Biochemist: The target is a bacterial CSD domain-containing protein: MAETQKQIPALRGTVLWFNHRRGYGFLKRADGEADLFVHYSGIDARGYRQLQPDQRVEFTVVAGEKGPMATNVRVVED

The starting antibody Fv, numbered sequentially along each chain, is: VH: QVQLQESGPGLVKPSETLSLTCAVSGYPFSKVLFKGWIRQPPGKGLEWIGSIYRTGMTSYNPSLKSRVTISVDTSKNQFSLKLSSVTAADTAVYYCAGSTSYDNPLGNWGQGTLVTVSS VL: QSVLTQPPSVSAAPGQKVTISCSGSSSNIDRKYVSWYQQLPGTAPKKLIYDDDERPSGIPDRFSGSKSGTSATLGITGLQTGDEADYYCGTEIEFLTYVFGGGTKLEIK

The two are predicted to dock like this:
């Protein structure tokens, strides 16, 4: 049986909305916790990727000045 | 169309806490993403006080941060401002504002309410 | 004091065009998005422009916004006596954080 590629202990969720001009938005968490703020600087910088509604993502949570926020955000394959 | 209406005492004594409520109607409260408070001293310009997002994330004007609290009561479709230790300098018209759109924060404003700080 | 600078007043005749400037820095205008608000005498502010040049529904196209570098401009054409008001620029400097200019009084003579 081939081992899966899921080796990163990251949280999962989906993009609720992302304001491309301002570079921030919110994620819905799969674990049922409150929606999570994401700033473009917390997205994989190498891709210059912007998030689109309903995209599936992996992330970690960090403390931010205004509350919890996502970091190490990446779009995941189905 | 989302509608906002400020309410609270028009007169507050120095050193006490100014407390205002913004009632939200005409649109589902759960869909109002951004909520904020702005004030305007008589004859002067607009000063942003603070804002709260639907999740409870907050931001406050640094000059007021030590004295201000913004909170939300979803069961009453309201959000509130508390400003402690007031002085005459806090006399102003207070506006609540909000938006249902992530593209246009502070898109809708209440009519404003004058709060006078006087003994 | 105010990070955003506006002229204290401007004046023009009915039917003419006027512009109102909002000057700032690279950190609060150039890489940020400007809104404009109209405050008629004795009333609450109403947003006329957001995202530098977008009009909310119901705002006539004789109100326009533009931005170049560290300066933003509100344009009003076909001036009417009902346009006599105070006008404020504002920016969102980061998530949930806002700043306003000092305001400009438009007089219609």
């Amino acid at each position: 049986m081939a081992e899966t590629q899921k080796q990163i202990p990251a949280l999962r969720g989906t993009v609720l909305w992302f304001n491309h001009r301002r570079g921030y938005g919110f994620l819905k968490r799969a674990d049922g916790e409150a929606d999570l703020f994401v700033h473009y600087s917390g997205i994989d910088a190498r891709g210059y990727r912007q998030l689109q509604p309903d995209q599936r993502v992996e992330f970690t949570v960090v403390a931010g000045e205004k509350g919890p926020m996502a970091t190490n955000v990446r779009v995941v394959e189905d | 169309q989302v509608q906002l209406q400020e309410s609270g005492p028009g007169l507050v004594k120095p050193s006490e806490t100014l407390s205002l409520t913004c009632a939200v109607s005409g649109y589902p409260f759960s869909k109002v993403l951004f909520k904020g408070w702005i004030r305007q001293p008589p004859g002067k310009g607009l000063e942003w006080i603070g804002s709260i997002y639907r999740t409870g994330m907050t931001s406050y004007n640094p000059s007021l941060k030590s004295r201000v609290t913004i909170s939300v009561d979803t069961s009453k479709n309201q959000f509130s401002l508390k400003l402690s230790s007031v002085t005459a300098a806090d006399t102003a018209v207070y506006y609540c504002a909000g938006s249902t759109s992530y593209d246009n924060p502070l898109g809708n404003w209440g009519q404003g309410t004058l709060v006078t700080v006087s003994s | 004091q105010s990070v955003l600078t506006q002229p204290p007043s401007v004046s023009a005749a009915p039917g003419q065009k006027v512009t109102i400037s909002c000057s700032g820095s690279s950190s609060n205008i150039d890489r940020k998005y400007v809104s404009w608000y109209q405050q008629l005498p004795g009333t609450a502010p109403k947003k006329l422009i957001y995202d530098d040049d977008e009009r909310p529904s119901g705002i006539p196209d004789r109100f326009s916004g533009s931005k170049s570098g560290t300066s933003a401009t509100l344009g009003i054409t076909g001036l009417q006596t009902g346009d006599e008001a105070d006008y404020y620029c504002g920016t969102e400097i980061e998530f949930l954080t806002y700043v306003f200019g000092g305001g400009t009084k438009l007089e219609i003579k």

Structural biologist: All the structures and binding effects here come from computation, not measurement.

Biochemist: Does the heavy-chain Ser59Gly mutant bind less well than the starting design?

Structural biologist: No, it is predicted to bind about as well. Serine rests against target Lys66 and glycine hardly reaches it, so that contact seems dispensable. The start remains the running best.

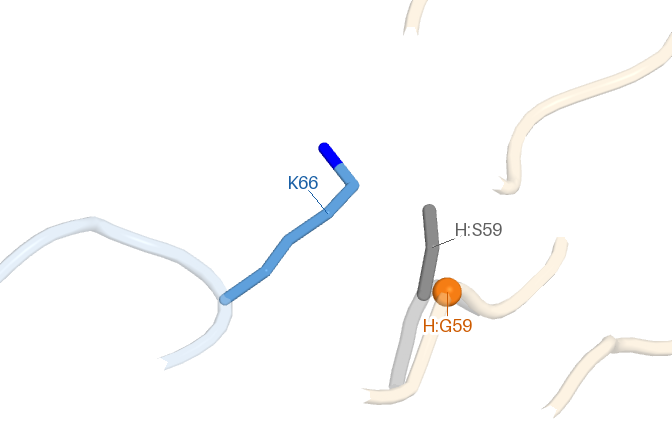
Heavy-chain Ser59Gly beside target Lys66, with the old side chain gray, the new orange and target residues blue. Here and below, any dashes link polar atoms that lie close in one sampled model; only those that persist from model to model count as bonds in the text.

Biochemist: What would you expect light-chain Asp51Val to do to binding?

Structural biologist: Probably weaken it. Aspartate forms salt bridges with target Arg21 and Arg22, which uncharged valine cannot replace. Heavy-chain Phe34 and Tyr53 also lose contact with target Trp17.

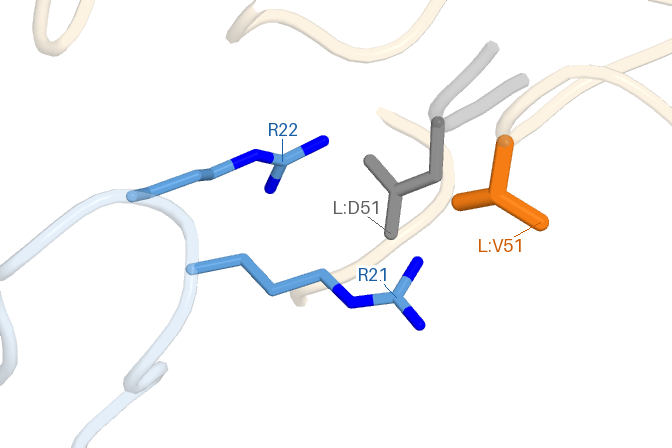
Light-chain Asp51Val with target Arg21 and Arg22.

Biochemist: Will the target be bound less tightly after light-chain Phe95Leu?

Structural biologist: Yes, far less tightly, by prediction. Both side chains meet target Tyr24, Phe26 and Phe37, but nearby packing is lost, including light-chain Glu92 against target Tyr24. Leucine's shape may fit this aromatic patch poorly.

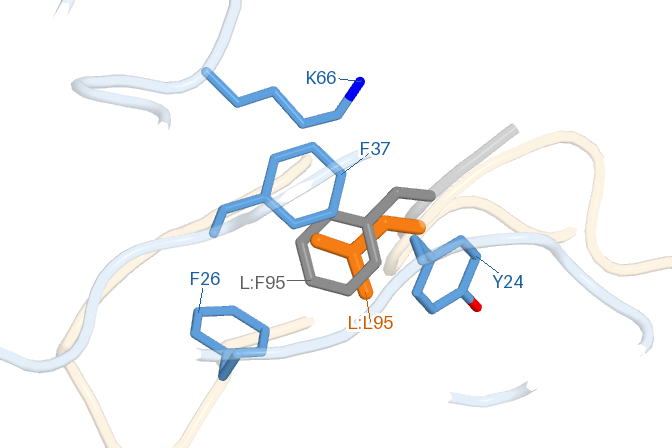
Light-chain Phe95Leu with target Tyr24, Phe26 and Phe37.

Biochemist: Should I prioritize heavy-chain Tyr102Asn?

Structural biologist: Yes, predicted binding rises, and this becomes the running best. Asparagine keeps the packing against target Trp17 and the backbone hydrogen bond to target Asn19, but no longer packs against the latter. The ring seems unnecessary, though the contacts don't explain the gain.

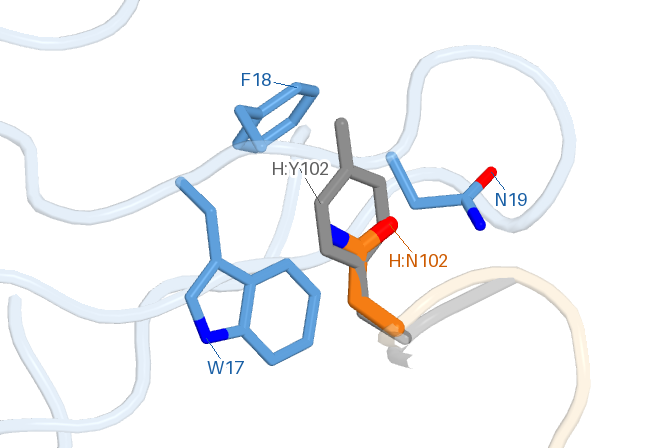
Heavy-chain Tyr102Asn with target Trp17 and Asn19.

Biochemist: What is the expected effect of heavy-chain Asn102Arg with light-chain Glu54Asp and Glu94Ile?

Structural biologist: They are expected to diminish binding greatly. Light-chain Asp54 gains a salt bridge to target Arg21, but the isoleucine forfeits one to target Lys66, and heavy-chain Arg102 loses the backbone bond to target Asn19. No single mutation can be blamed.

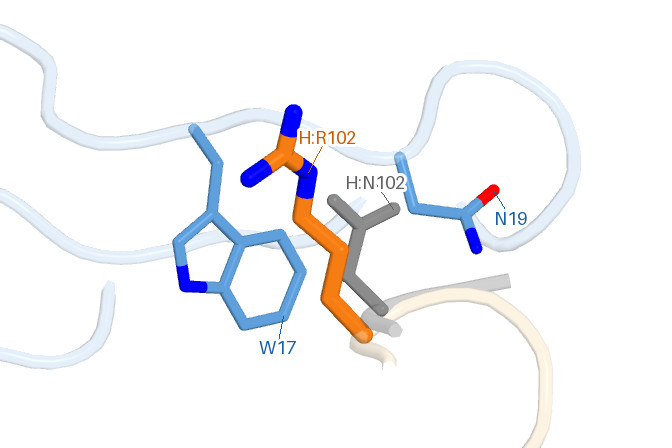
Heavy-chain Asn102Arg with target Trp17 and Asn19.

Biochemist: Does the mutant with heavy-chain Tyr53Glu and Met57Trp plus light-chain Tyr33Asp bind less well than the running best?

Structural biologist: Yes, less well in the prediction. The new aspartate pairs with target Arg21 and Arg22, and the tryptophan hydrogen-bonds to the backbone of target Pro68. However, heavy-chain position 53 loses target Trp17 and position 57 loses target Phe26, which may outweigh those gains.

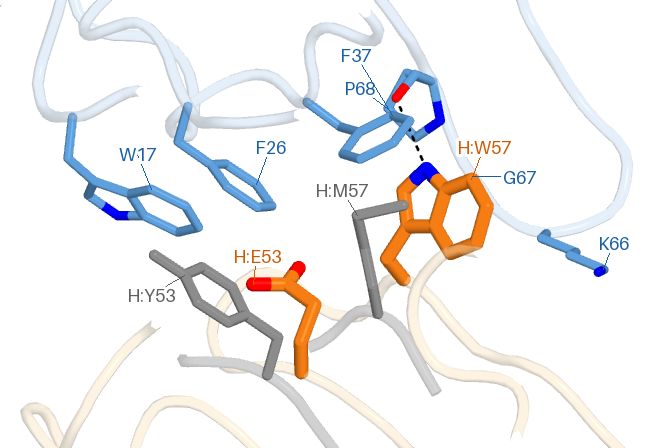
Heavy-chain Met57Trp and Tyr53Glu with target Trp17, Phe26, Phe37 and Pro68.

Biochemist: What would you expect from light-chain Phe95Ile?

Structural biologist: Probably little change, so the running best stays. Isoleucine still covers target Tyr24, Phe26 and Phe37, suggesting that a ring is not essential. Leucine reaches them too, in the starting background, so these contacts don't explain why the two fare differently.

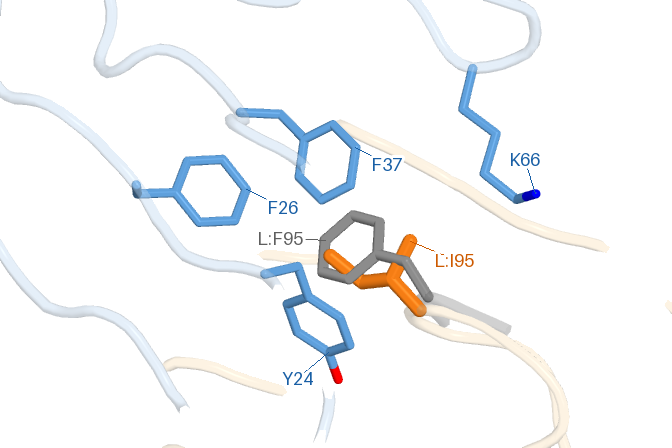
Light-chain Phe95Ile with target Tyr24, Phe26 and Phe37.

Biochemist: Will binding be less tight after heavy-chain Leu33Val, Tyr53Arg and Thr55Asn?

Structural biologist: Yes, it is modelled as far less tight. Target Trp17 loses its contacts with heavy-chain positions 33, 34 and 53. The asparagine trades threonine's packing against target Phe26 and Asp35 for a hydrogen bond to the latter's backbone, apparently too little compensation.

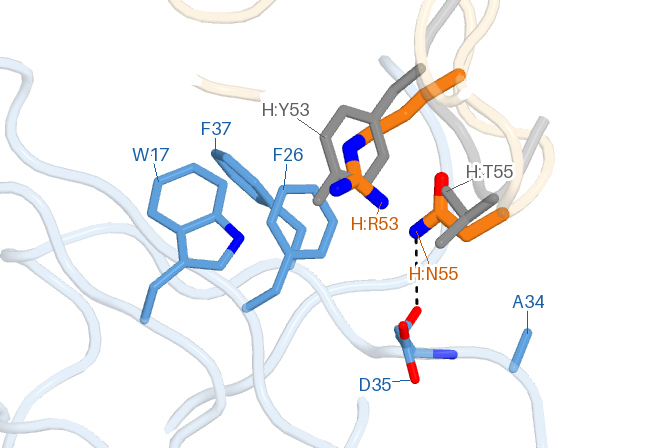
Heavy-chain Thr55Asn and Tyr53Arg with target Trp17, Phe26 and Asp35.

Biochemist: Should I prioritize heavy-chain Thr58Trp, Ser59Glu and Pro105Glu together?

Structural biologist: No, predicted binding falls sharply. Heavy-chain Trp58 and Glu59 lie against target Lys66, and heavy-chain Glu105 bonds with target Arg22 and Tyr24. The cost may lie elsewhere: heavy-chain Met57 leaves target Lys66 and Gly67, and heavy-chain Asn102 loses its backbone bond to target Asn19.

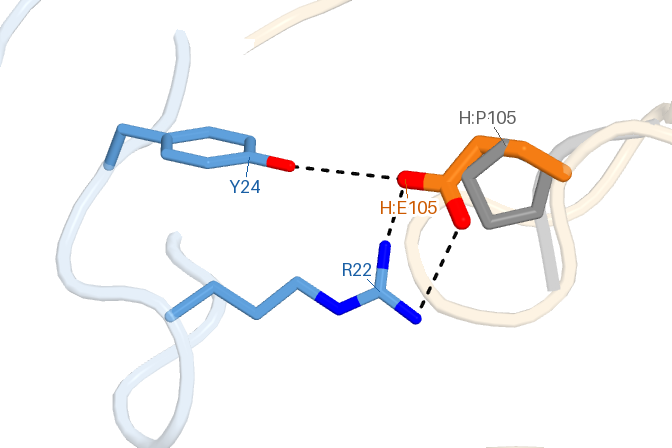
Heavy-chain Pro105Glu with target Arg22 and Tyr24.

Biochemist: What is the expected effect of heavy-chain Tyr53Asp and Asp103Gln with light-chain Tyr33Lys?

Structural biologist: Much weaker binding is expected. No reliable pose emerges, so the new contacts are unknown. Removing a ring from target Trp17 and Phe26, and placing a positive charge near target Arg21, could both contribute.

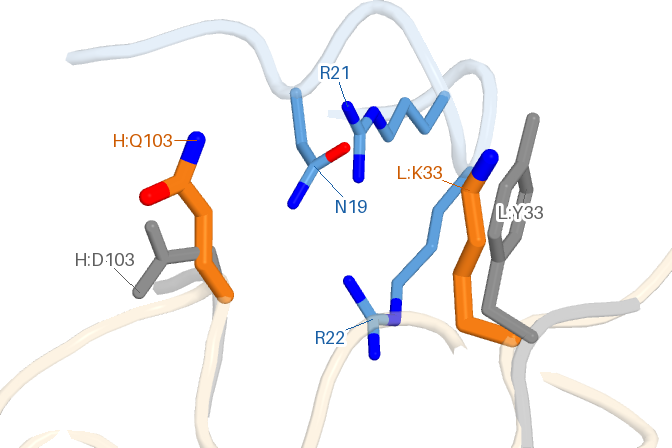
Light-chain Tyr33Lys and heavy-chain Asp103Gln, laid onto the earlier design's pose, with target Asn19, Arg21 and Arg22.

Biochemist: Does the heavy-chain Tyr53Phe, Ser59Asp and Asn102Pro mutant bind less well?

Structural biologist: Yes, computed binding is weaker. The aspartate adds a salt bridge to target Lys66. But phenylalanine, lacking tyrosine's hydroxyl, loses both the hydrogen bond and the packing with target Trp17, while proline gives up the backbone bond to target Asn19.

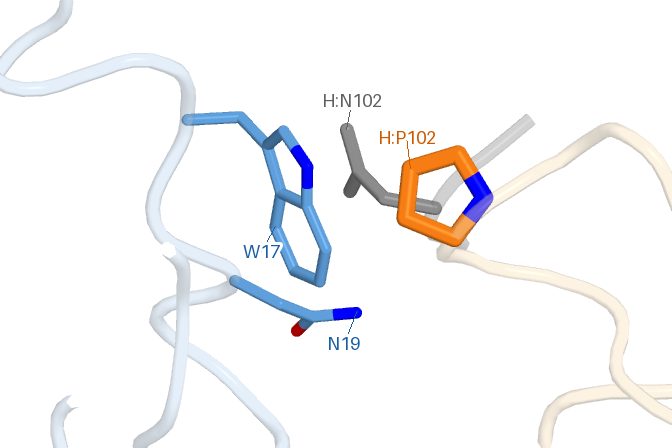
Heavy-chain Asn102Pro with target Trp17 and Asn19.

Biochemist: What would you expect heavy-chain Leu33Ala, Tyr53Pro and Arg54Trp to do to binding?

Structural biologist: Probably weaken it greatly. The tryptophan lies against target Trp17 and Phe26 and replaces the salt bridge to target Asp35 with a hydrogen bond. Alanine and proline both lose target Trp17, and proline may distort the loop, since heavy-chain Thr55 also loses its packing.

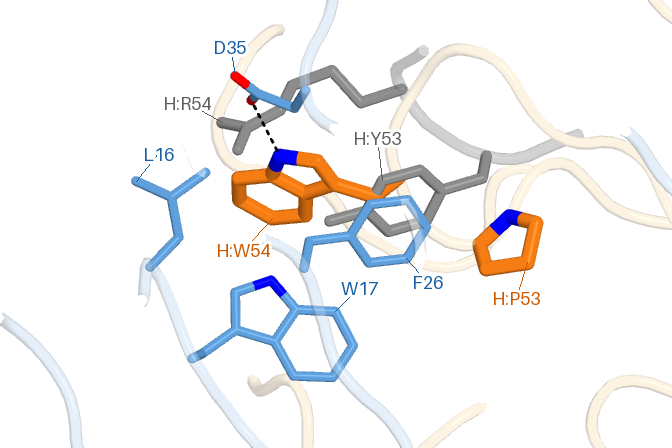
Heavy-chain Arg54Trp and Tyr53Pro with target Trp17, Phe26 and Asp35.

Biochemist: Will the target be held less tightly after heavy-chain Tyr53Lys, Thr58Ile and Pro105Trp?

Structural biologist: Yes, far less tightly in the prediction. The complex is too uncertain to assign contacts, though flexible, charged lysine is plausibly a poor substitute for tyrosine against target Trp17 and Phe26.

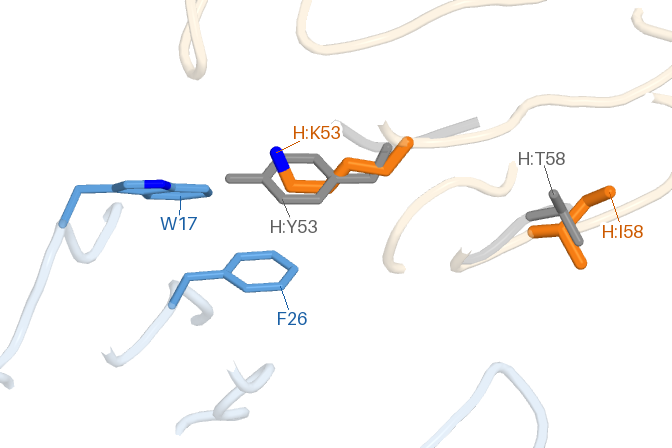
Heavy-chain Tyr53Lys and Thr58Ile with target Trp17 and Phe26.

Biochemist: Should I prioritize heavy-chain Leu33Ser and Tyr53Phe with light-chain Glu94Leu?

Structural biologist: No, predicted binding falls. Phenylalanine keeps target Phe26, but neither it nor serine holds target Trp17, and the new leucine cannot form glutamate's salt bridge to target Lys66. Either loss could matter.

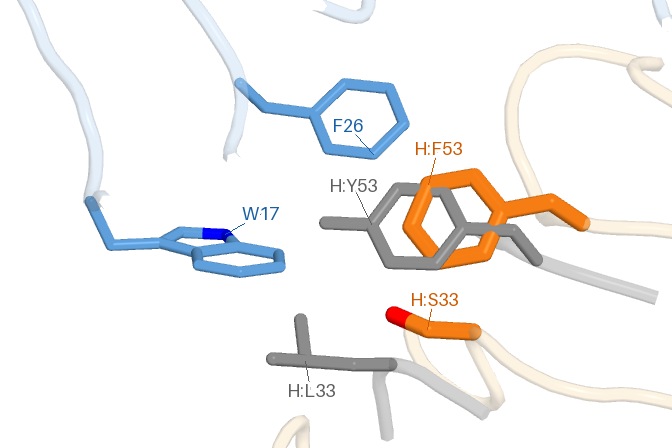
Heavy-chain Tyr53Phe and Leu33Ser with target Trp17 and Phe26.

Biochemist: What is the expected effect of heavy-chain Ser59Gln?

Structural biologist: It is expected to diminish binding. Glutamine still meets target Lys66, but heavy-chain Arg54 and Thr55 lose target Asp35. Since glycine is tolerated here, the extra bulk may be shifting the loop.

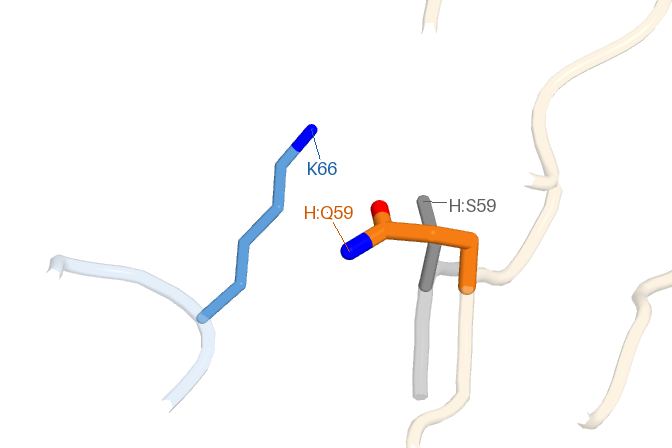
Heavy-chain Ser59Gln with target Lys66.

Biochemist: Does the mutant with only heavy-chain Tyr53Arg bind less well?

Structural biologist: Yes, it is predicted to bind far less well, and it has no dependable pose. Here the position is isolated, suggesting that arginine cannot replace tyrosine's fit against target Trp17 and Phe26.

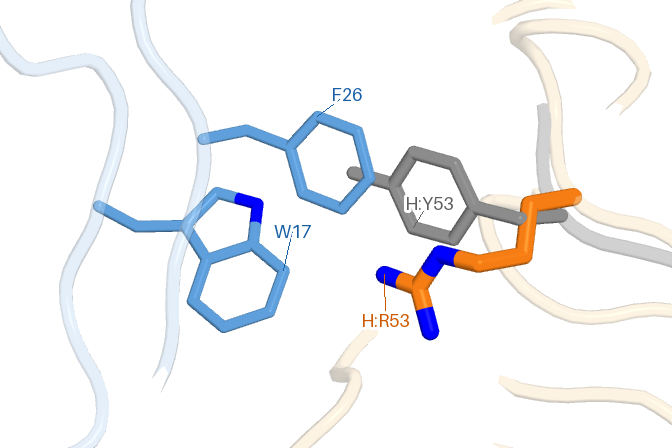
Heavy-chain Tyr53Arg with target Trp17 and Phe26.

Biochemist: What would you expect heavy-chain Arg54Tyr with light-chain Lys32Tyr and Asp51Glu to do to binding?

Structural biologist: Probably strengthen it, making this the running best. Heavy-chain Tyr54 swaps the salt bridge to target Asp35 for packing and a hydrogen bond. Light-chain Tyr32 packs against target Arg22 and makes a backbone hydrogen bond to target Arg21, where lysine has no stable contact. Removing positive charge near those arginines may help.

Yet light-chain Glu51 loses both of aspartate's salt bridges, and heavy-chain Tyr53 leaves target Trp17. The gain can be credited only to the combination.

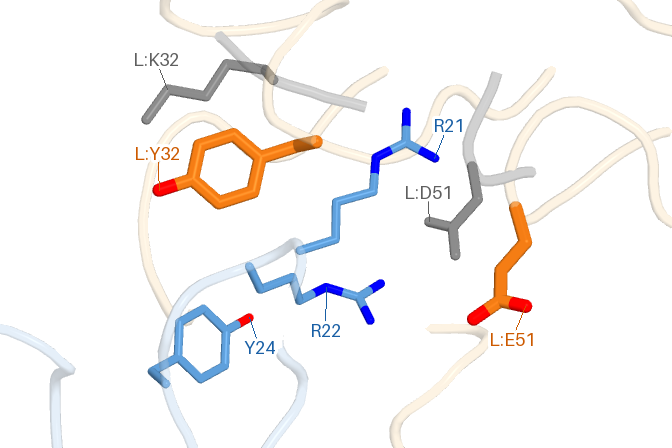
Light-chain Asp51Glu and Lys32Tyr with target Arg21, Arg22 and Tyr24.

Biochemist: Which design is best overall?

Structural biologist: The predictions favor the one carrying heavy-chain Arg54Tyr and Tyr102Asn with light-chain Lys32Tyr and Asp51Glu: VH: QVQLQESGPGLVKPSETLSLTCAVSGYPFSKVLFKGWIRQPPGKGLEWIGSIYYTGMTSYNPSLKSRVTISVDTSKNQFSLKLSSVTAADTAVYYCAGSTSNDNPLGNWGQGTLVTVSS VL: QSVLTQPPSVSAAPGQKVTISCSGSSSNIDRYYVSWYQQLPGTAPKKLIYEDDERPSGIPDRFSGSKSGTSATLGITGLQTGDEADYYCGTEIEFLTYVFGGGTKLEIK

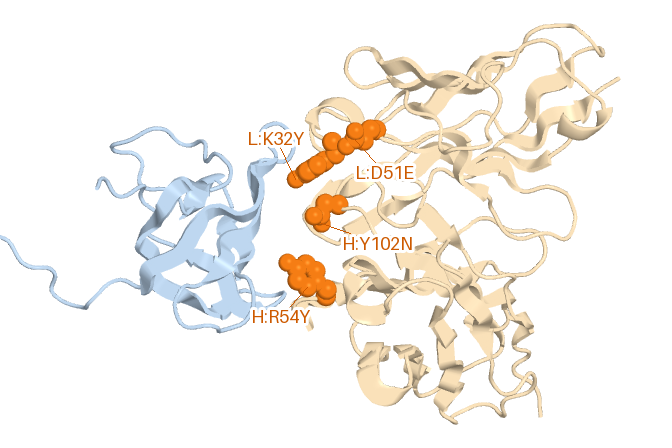
The final complex, with the target pale blue, the binder pale orange and side chains that differ from the start as orange spheres.

Biochemist: What does this target want from a binder?

Structural biologist: The predictions favor hydrophobic cover for target Tyr24, Phe26 and Phe37, supplied by heavy-chain Tyr53 and Met57 and by phenylalanine or isoleucine at light-chain 95. They also favor heavy-chain Asn102 against target Trp17, a hydrogen-bond donor at heavy-chain 54 for target Asp35, and a small residue at heavy-chain 59.

Around that core, the target's basic residues suit acids and tyrosines. Light-chain Asp52, Glu92 and Glu94 pair with target Arg21, Arg22 and Lys66 respectively, while light-chain Tyr32 and Tyr33 lie against the arginines.

The predictions argue against light-chain Phe95Leu and Asp51Val, heavy-chain Ser59Gln, and replacing heavy-chain Tyr53, although only arginine is tested there alone. Added salt bridges do not rescue the mutants that trade away packing and hydrogen bonds at several positions, so each combination has to be judged as a whole.